# Shaping a minibinder against Bartonella filamentous hemagglutinin

The target is filamentous hemagglutinin from Bartonella, and the sequence used here may be a single domain of it. The site combines helices, strands and connecting loops, with hydrophobic side chains lying among polar and charged ones.

Target sequence: MSNSTKKFQDFLSRYGNEGAIVSMHSRGSLTGGNGLRDLKNRGIHGIGEKTDIYLYGPADSSLSIANAFYYVSYGKKDHVYLQNHVFDPIGIGIGHNLPTAYKVPLKFPYVLFPQVIPMIEQGRALRGHNPSTTHKCYGDASGACTRRYGTHHNAIIYAPHAILDNLCLGYLWRKK

Starting minibinder, 64 residues: EIFDYVYKSGNIVVTDDDGNLLKFFRGPDDDDDDFYDFIDEQPRKHSRLHIYIDDDDDFDDFFR

Here is the predicted structure of the unmutated complex.
């Protein structure tokens, strides 16, 4: 387990019940997700009860993260937020997350050229360290590219176990 | 201006609600024992802490 994963777990333990906003991008979502799943696997809960988690083109599953967070927060947090552009090869291809943004600029010819290029290579062709790449273009509406691609809107991703609890009138997977 | 820096660093960044940088944790083996002391010394009576976790640079190296 990486040092960054341990630092995230310590941060959440110290400040997560006072109120925190956690943002995870790309592989950083694996750092955060591994931290949450480790806490869940150790039976640790009551952490992060006043924390909101935002995912941006995550390389990890937003559903898996939401489930782990639901457990760790003792059911106080039943969702995470997601921004994931349809042309983001990391969030779509590696993380297997649903797209939440579909907007492309009127003059965006790169989408038309990579007809047979794998999704990862298309992401690389668009990335050029330019803030206009879809994988690096998330955040709020003040971003240079987030309005262009529509990636400033957050989708709500509910934990599957929270959905099951609501249908079955209880916490079927949570045990003391 | 706001957080293109976070997008490039691949590290952990902590800010206040106004986006002011409070602390920056660099690299996987950096053991910064002052990290939590600095955060606890800040006056945060009604402010939440924002933590950004980004590791994109390592991901690019993986696909090179």
């Amino acid at each position: 387990m990486s040092n960054s994963t341990k630092k995230f777990q310590d941060f959440l333990s110290r400040y997560g019940n006072e109120g925190a906003i956690v943002s995870m991008h790309s592989r950083g979502s694996l750092t955060g997700g591994n931290g949450l799943r480790d806490l869940k696997n150790r039976g640790i809960h009551g952490i992060g009860e006043k924390t909101d988690i935002y995912l941006y083109g995550p390389a990890d599953s937003s559903l898996s993260i939401a489930n782990a967070f639901y457990y760790v927060s003792y059911g106080k947090k039943d969702h995470v937020y997601l921004q994931n552009h349809v042309f983001d090869p990391i969030g779509i291809g590696i993380g297997h997350n649903l797209p939440t943004a579909y907007k492309v600029p009127l003059k965006f010819p790169y989408v038309l050229f990579p007809q047979v290029i794998p999704m990862i290579e298309q992401g690389r062709a668009l990335r050029g360290h330019n803030p206009s790449t879809t994988h690096k273009c998330y955040g709020d509406a003040s971003g240079a590219c987030t309005r262009r691609y529509g990636t400033h809107h957050n989708a709500i991703i509910y934990a599957p176990h929270a959905i099951l609890d609501n249908l079955c009138l209880g916490y079927l997977w949570r045990k003391k | 201006e706001i957080f293109d820096y976070v997008y490039k660093s691949g590290n952990i960044v902590v800010t206040d609600d106004d986006g002011n940088l409070l602390k920056f944790f660099r690299g996987p083996d950096d053991d910064d024992d002052d990290f939590y002391d600095f955060i606890d010394e800040q006056p945060r009576k009604h402010s939440r802490l924002h933590i950004y976790i980004d590791d994109d640079d390592d991901f690019d190296d993986f696909f090179r």

All structures and binding effects here are model predictions, and experiments might show something different. Each mutant is made from the current lead, the best binder so far, and compared with it. We begin with the starting design, which the calculation cannot place confidently on the target.

## Tyr7Trp, Asp32Glu and Asp56Leu

Problem: We enlarge a ring in the binder's first strand, lengthen an acid in its first helix and make an acid in its second helix hydrophobic. None has known contacts. What happens?

Solution: The mutant ranks worse and is dropped. It too lacks a reliable pose, so contacts cannot explain the decline.

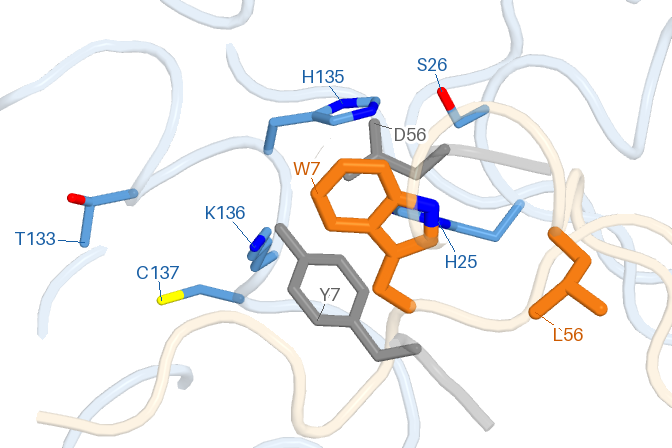
Tyr7Trp and Asp56Leu, with old side chains in gray, new ones in orange, and target residues including His25, Ser26 and Lys136 in blue. Each close-up shows one of several predicted models, with close polar atoms joined by dashes; a bond that most other predictions lack is treated as absent in the text.

## Tyr7Phe

Problem: Suppose binder Tyr7 keeps its ring and loses only its hydroxyl. Does that matter?

Solution: Predicted binding is essentially unchanged, and the placement remains uncertain. We keep the starting design.

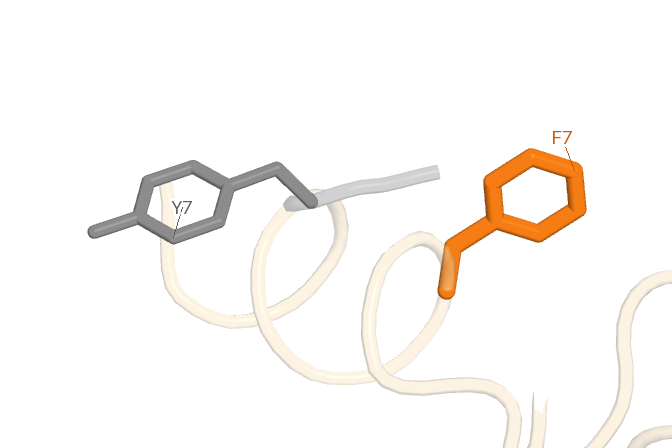
Tyr7Phe, with the old binder laid onto the new pose and no target residue near enough to draw.

## Tyr7Phe, Tyr36Phe and Leu49Val

Problem: What if we also remove the hydroxyl of binder Tyr36, in the first helix, and shorten Leu49, in the fourth strand?

Solution: The three mutations together rank about the same as the start. No dependable interface emerges, and none of the mutations is kept.

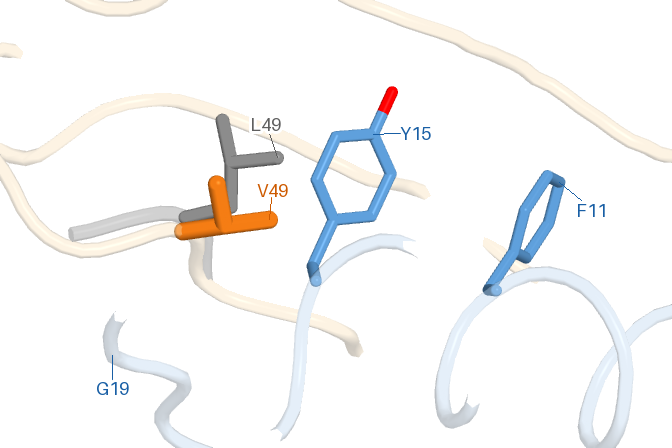
Leu49Val beside target Phe11, Tyr15 and Gly19.

## Phe3Tyr

Problem: Binder Phe3, in the first strand, has no known partner. What does adding a hydroxyl do?

Solution: The mutant ranks better and becomes the current lead. The binder now has a defined pose, yet Tyr3 makes no consistent target contact, so the contacts leave the gain unexplained.

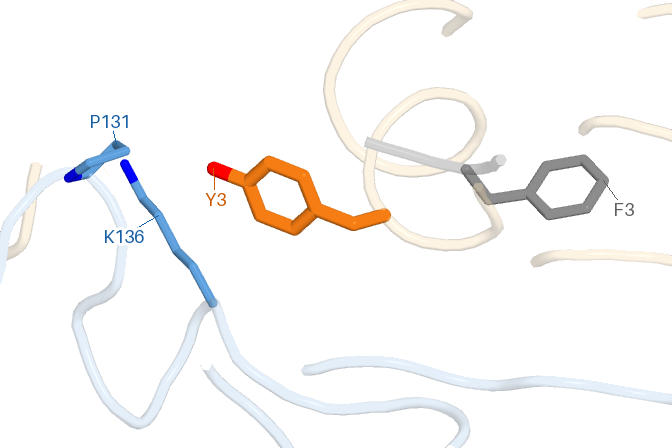
Phe3Tyr with target Pro131 and Lys136.

## Phe62Leu

Problem: Phe62, in a loop near the binder's end, has no lasting contact with the target. How does leucine fare there?

Solution: Predicted binding is greatly reduced, and Phe62 stays. The pose becomes uncertain. The ring may support the binder's own fold, though the interface offers no evidence for this.

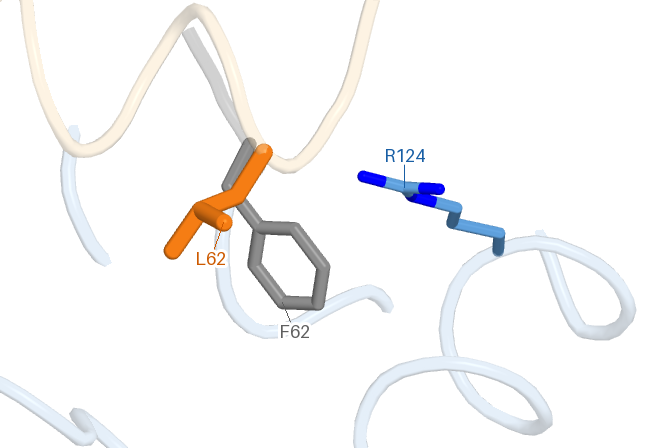
Phe62Leu with target Arg124.

## Tyr7Arg, Asp56Glu and Asp57Glu

Problem: Binder Tyr7 and Asp56 have no steady partners, while Asp57 grazes target Arg27. What follows from a positive charge in the first strand and two longer acids in the second helix?

Solution: The calculation strongly disfavors the combination, which is discarded. No reliable pose remains, and we cannot single out one mutation as the cause.

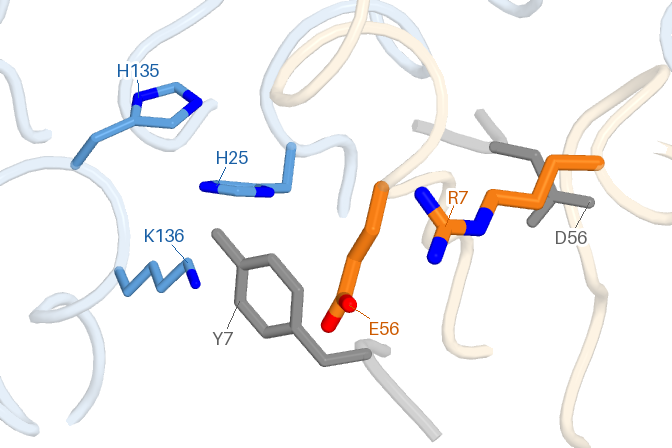
Asp56Glu and Tyr7Arg laid onto the earlier pose, with target His25, His135 and Lys136.

## Ile12Phe

Problem: Ile12, in the binder's second strand, rests against target Ser4. How does a larger hydrophobic side chain compare?

Solution: It ranks far worse, so Ile12 remains. The binder loses its defined placement, perhaps because the ring crowds this spot or because branched isoleucine better supports the strand.

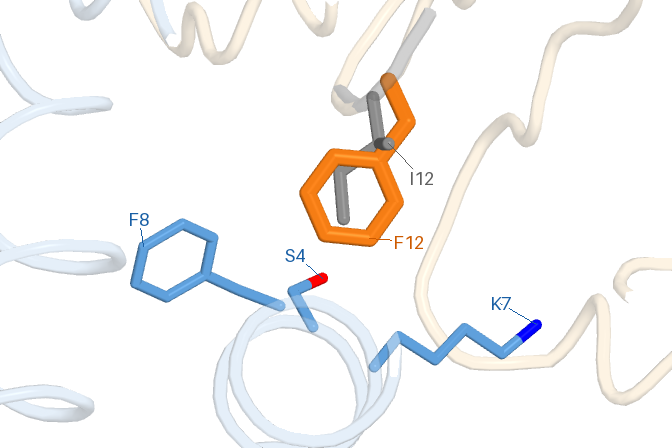
Ile12Phe beside target Ser4, Lys7 and Phe8.

## Tyr36His

Problem: Binder Tyr36 lies along a target helix, touching Asp10, Phe11, Arg14 and Tyr15 and hydrogen bonding to the backbone of Lys7. What does histidine do here?

Solution: It is predicted to impair binding, and we retain tyrosine. The pose is no longer dependable. A smaller, more polar ring probably covers this stretch of helix less well.

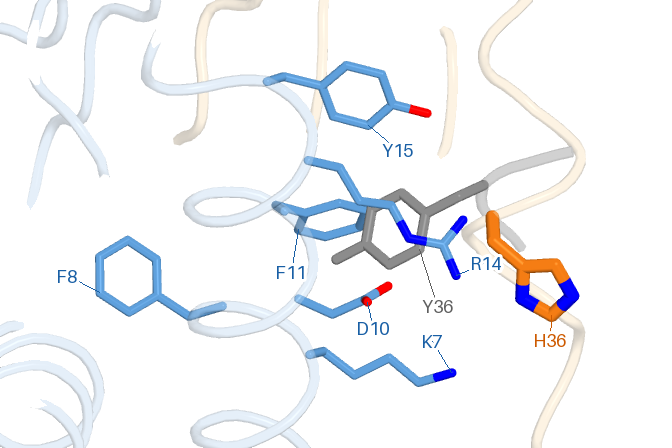
Tyr36His among target Lys7, Asp10, Phe11, Arg14 and Tyr15.

## Asp4Tyr, Val6Leu and Pro28Asp

Problem: Asp4 and Val6, in the binder's first strand, have no regular target partners, while its loop residue Pro28 has a backbone hydrogen bond with target Asn3. What if all three change?

Solution: Predicted binding is greatly improved, and all three mutations enter the current lead. The pose shifts, and Leu6 nestles against target Ser4, Lys7 and Phe8, while Tyr4 and Asp28 make no lasting contacts.

Elsewhere, binder Gly27 and Tyr36 gain backbone hydrogen bonds with target Asn3 and Tyr15, respectively, and binder Ile39 meets target Phe11. Binder Ile12 leaves target Ser4, and target Lys7 loses its packing with binder Phe25 and its hydrogen bond from Tyr36. Leucine's reach may help, but this mutant alone cannot assign the credit.

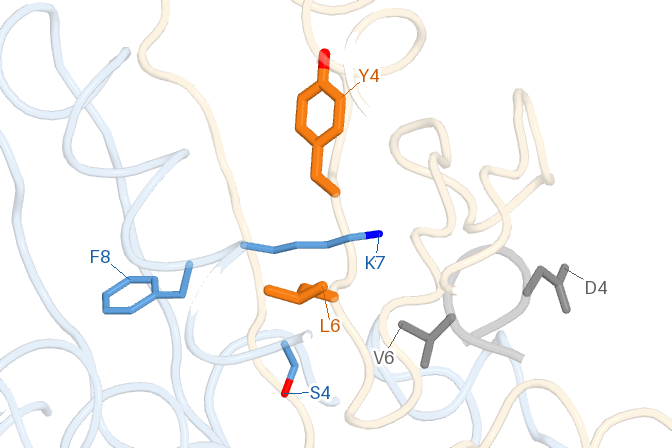
Val6Leu and Asp4Tyr, with the old binder laid onto the new pose and target Ser4, Lys7 and Phe8 drawn.

## Leu6Gln

Problem: Binder Leu6 now touches target Ser4, Lys7 and Phe8. What happens with glutamine, similar in size but polar?

Solution: The mutation is predicted to destabilize the complex severely and is rejected. The pose becomes unreliable. An amide is costly to bury and probably suits the target's Phe8 ring and Lys7 carbon chain poorly.

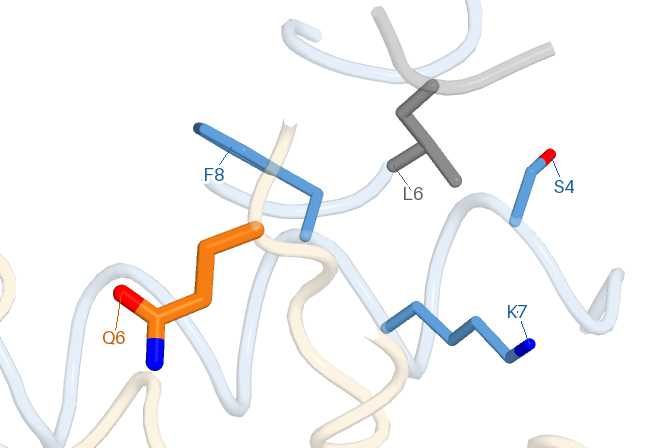
Leu6Gln laid onto the earlier pose, beside target Ser4, Lys7 and Phe8.

## Tyr36Arg

Problem: Binder Tyr36 leans on target Arg14 and Tyr15, with a backbone hydrogen bond to the latter. How does a long, positive side chain compare?

Solution: The mutant ranks worse, and Tyr36 stays. In a shifted pose, Arg36 forms a salt bridge with target Asp10 but also lies against the like-charged Arg14. Binder Asp58 loses its salt bridge to target Lys136. Repulsion and lost contacts plausibly outweigh the new charge pair.

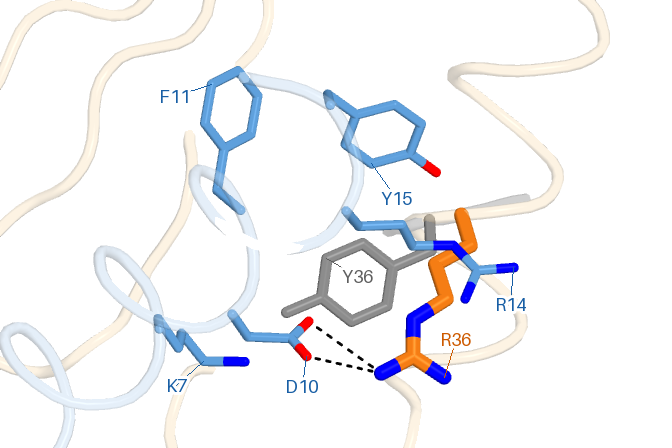
Tyr36Arg among target Asp10, Phe11, Arg14 and Tyr15.

## Tyr3Phe, Tyr52His and Asp55Thr

Problem: Binder Tyr3 now lies against target Arg127. Tyr52, in the binder's fourth strand, touches target Ser23 and hydrogen bonds to Asp140, while binder loop residue Asp55 meets target Arg27. What does replacing all three do?

Solution: The mutant ranks far worse and is dropped. His52 touches and hydrogen bonds to target Ser23, and Thr55 stays against Arg27, but Phe3 loses its partner. The binder moves, gaining other contacts with target Ser4 and Lys7 while its Leu6 comes away from both and from Phe8. That loss may explain the decline, though no single mutation can be blamed.

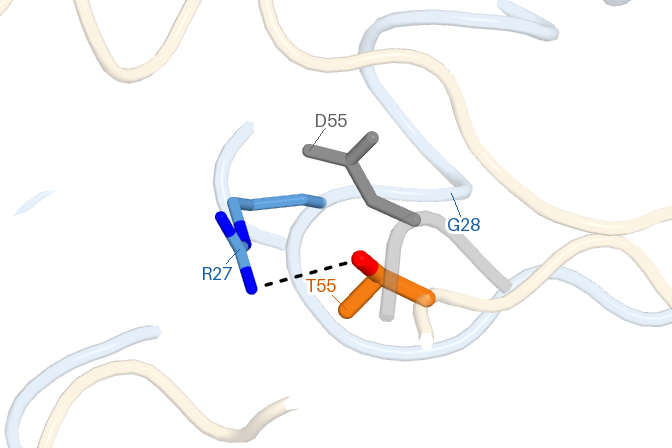
Asp55Thr beside target Arg27 and Gly28.

## Gly10Glu, Tyr36Arg and Asp61Asn

Problem: Gly10, in the binder's second strand, has a backbone hydrogen bond with target Lys7, and Asp61, in the binder's second helix, has no steady partner. What if both change as arginine again replaces Tyr36?

Solution: This set is heavily disfavored by the calculation and is not kept. It yields no trustworthy pose. Since Tyr36Arg alone costs less, one or both of the other mutations probably add to the penalty.

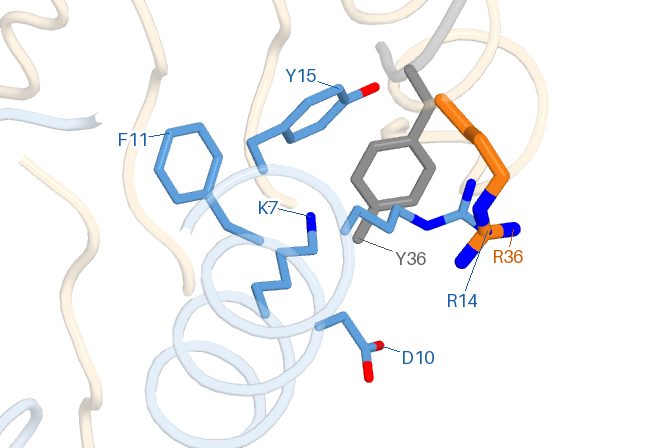
Tyr36Arg laid onto the earlier pose, with target Asp10, Phe11, Arg14 and Tyr15.

## Tyr3Asp

Problem: Binder Tyr3 rests on target Arg127. What does an acid do in its place?

Solution: Predicted binding falls sharply, so we keep Tyr3. The binder cannot be placed reliably. Opposite charges can attract, but aspartate may be too short. Since phenylalanine also trails tyrosine, a hydroxyl held at the end of a ring may be what counts.

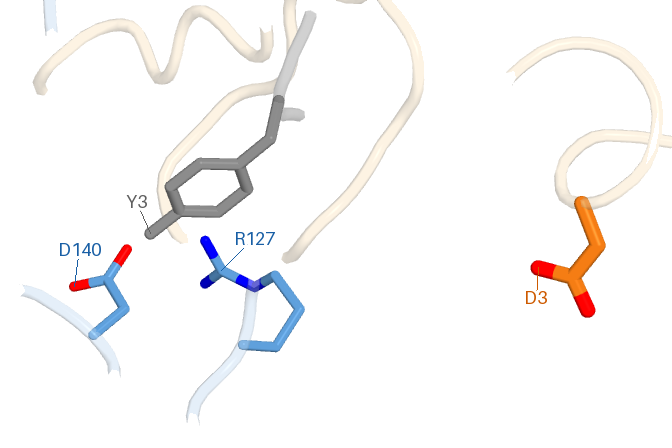
Tyr3Asp laid onto the earlier pose, with target Arg127 and Asp140.

## Asp60Asn

Problem: Asp60, in the binder's second helix, has no consistent target partner. What happens when its charge is removed?

Solution: Predicted binding is about the same, and the current lead stands. The pose shifts, but Asn60 also finds no partner, suggesting that this charge matters little.

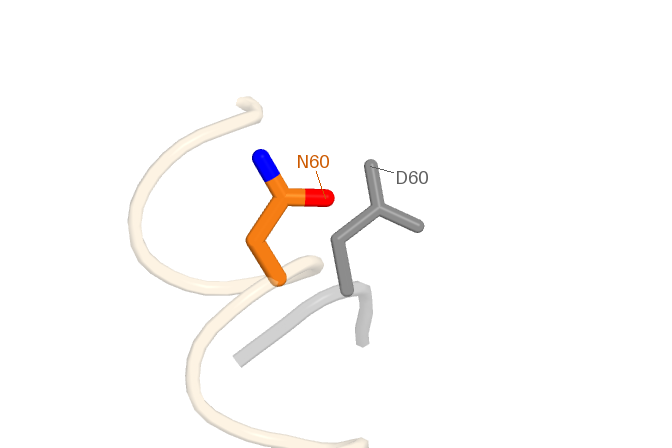
Asp60Asn, with no target residue close enough to draw.

## Tyr3Phe, Leu6Ile and Gly10Thr

Problem: Binder Tyr3 touches target Arg127, binder Leu6 covers target Ser4, Lys7 and Phe8, and binder Gly10 has its backbone bond with Lys7. What if we remove a hydroxyl, move a branch and add a side chain?

Solution: The combination is predicted to impair binding greatly and is discarded. In an altered pose, Phe3 has no steady partner, Ile6 meets target Leu30 and Asn34, and Thr10 engages target Ser4, Arg27 and Thr31. Binder Tyr5 gains contacts, while binder Gly27, Tyr36 and Arg48 lose some. The new arrangement apparently fails to repay those losses.

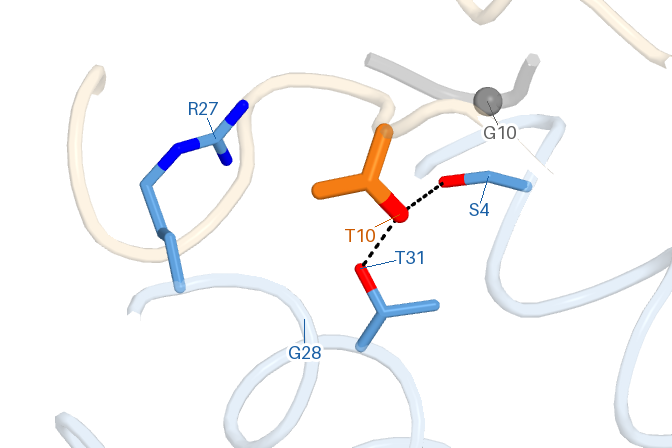
Gly10Thr, with the old binder laid onto the new pose and target Ser4, Arg27, Gly28 and Thr31 drawn.

## Leu6Thr

Problem: How does small, hydroxyl-bearing threonine fare where binder Leu6 meets target Ser4, Lys7 and Phe8?

Solution: It ranks far worse, and leucine stays. No dependable pose survives. Threonine is probably both too short and too polar for this patch.

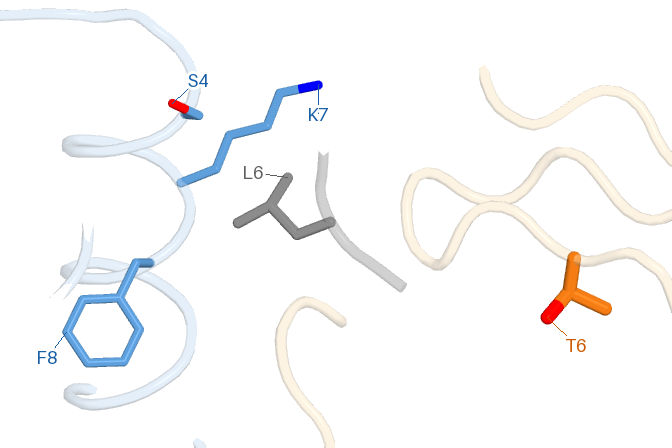
Leu6Thr laid onto the earlier pose, beside target Ser4, Lys7 and Phe8.

## Leu6Val

Problem: Valine has threonine's shape without its polarity. What happens when it returns in place of binder Leu6, facing the same three target residues?

Solution: Predicted binding is reduced, so Leu6 remains. The pose shifts, and Val6 reaches only target Ser4. This reversal isolates a contribution from leucine to the earlier gain. Valine costs less than threonine or glutamine, suggesting that both hydrophobicity and reach matter.

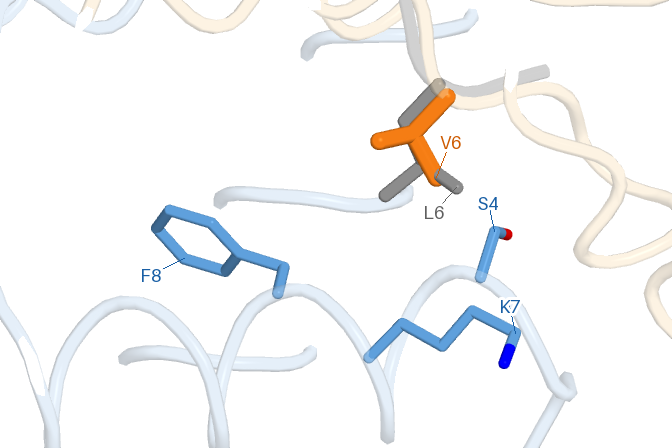
Leu6Val beside target Ser4, Lys7 and Phe8.

## Tyr52His

Problem: Binder Tyr52 touches target Ser23 and hydrogen bonds to target Asp140. What does histidine do here on its own?

Solution: The mutant ranks better and becomes the current lead. His52 stays against Ser23 and hydrogen bonds to it instead of Asp140, although binder Ile53 loses contact with target Val22. The smaller ring may sit better beside the target's strand. The same mutation appears in a far worse triple mutant, so a poor combination can hide a useful change.

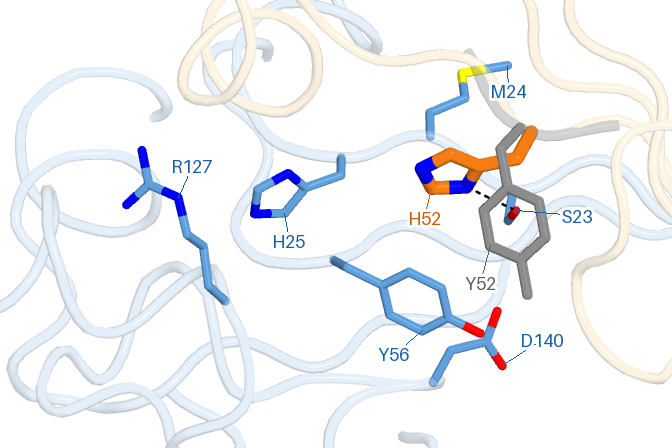
Tyr52His with target Ser23, His25, Tyr56, Arg127 and Asp140.

## The final design

The best design overall carries Phe3Tyr, Asp4Tyr, Val6Leu, Pro28Asp and Tyr52His. It ranks far better than the start, and its interface is predicted with confidence.

Final sequence: EIYYYLYKSGNIVVTDDDGNLLKFFRGDDDDDDDFYDFIDEQPRKHSRLHIHIDDDDDFDDFFR

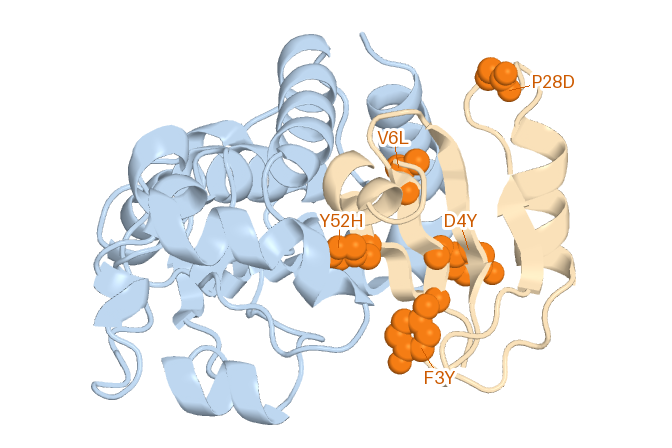
The final complex, with the target in pale blue, the binder in pale orange and side chains that differ from the start as orange spheres.

## What this target wants from a binder

The predictions favor a binder that pairs a strand with the target's own. Binder Leu49, Ile51 and Ile53 make backbone hydrogen bonds along target Gly19, Ile21, Ser23 and His25, while their hydrophobic side chains cover target Phe8, Phe11 and Tyr15. At binder position 52, histidine bonded to target Ser23 is preferred to tyrosine.

Along the target helix, the calculation favors leucine at binder position 6 and tyrosine at 36, with binder Phe35 and Ile39 adding hydrophobic cover. Salt bridges link binder Asp32, Arg44, Arg48, Asp55 and Asp58 to target Lys7, Glu18, Asp52, Arg27 and Lys136, respectively, although none is tested alone.

The predictions disfavor short or polar side chains at binder position 6, histidine or arginine at 36, and phenylalanine at 12. They also favor keeping binder Tyr3 and Phe62, even though neither holds a steady place in the final interface.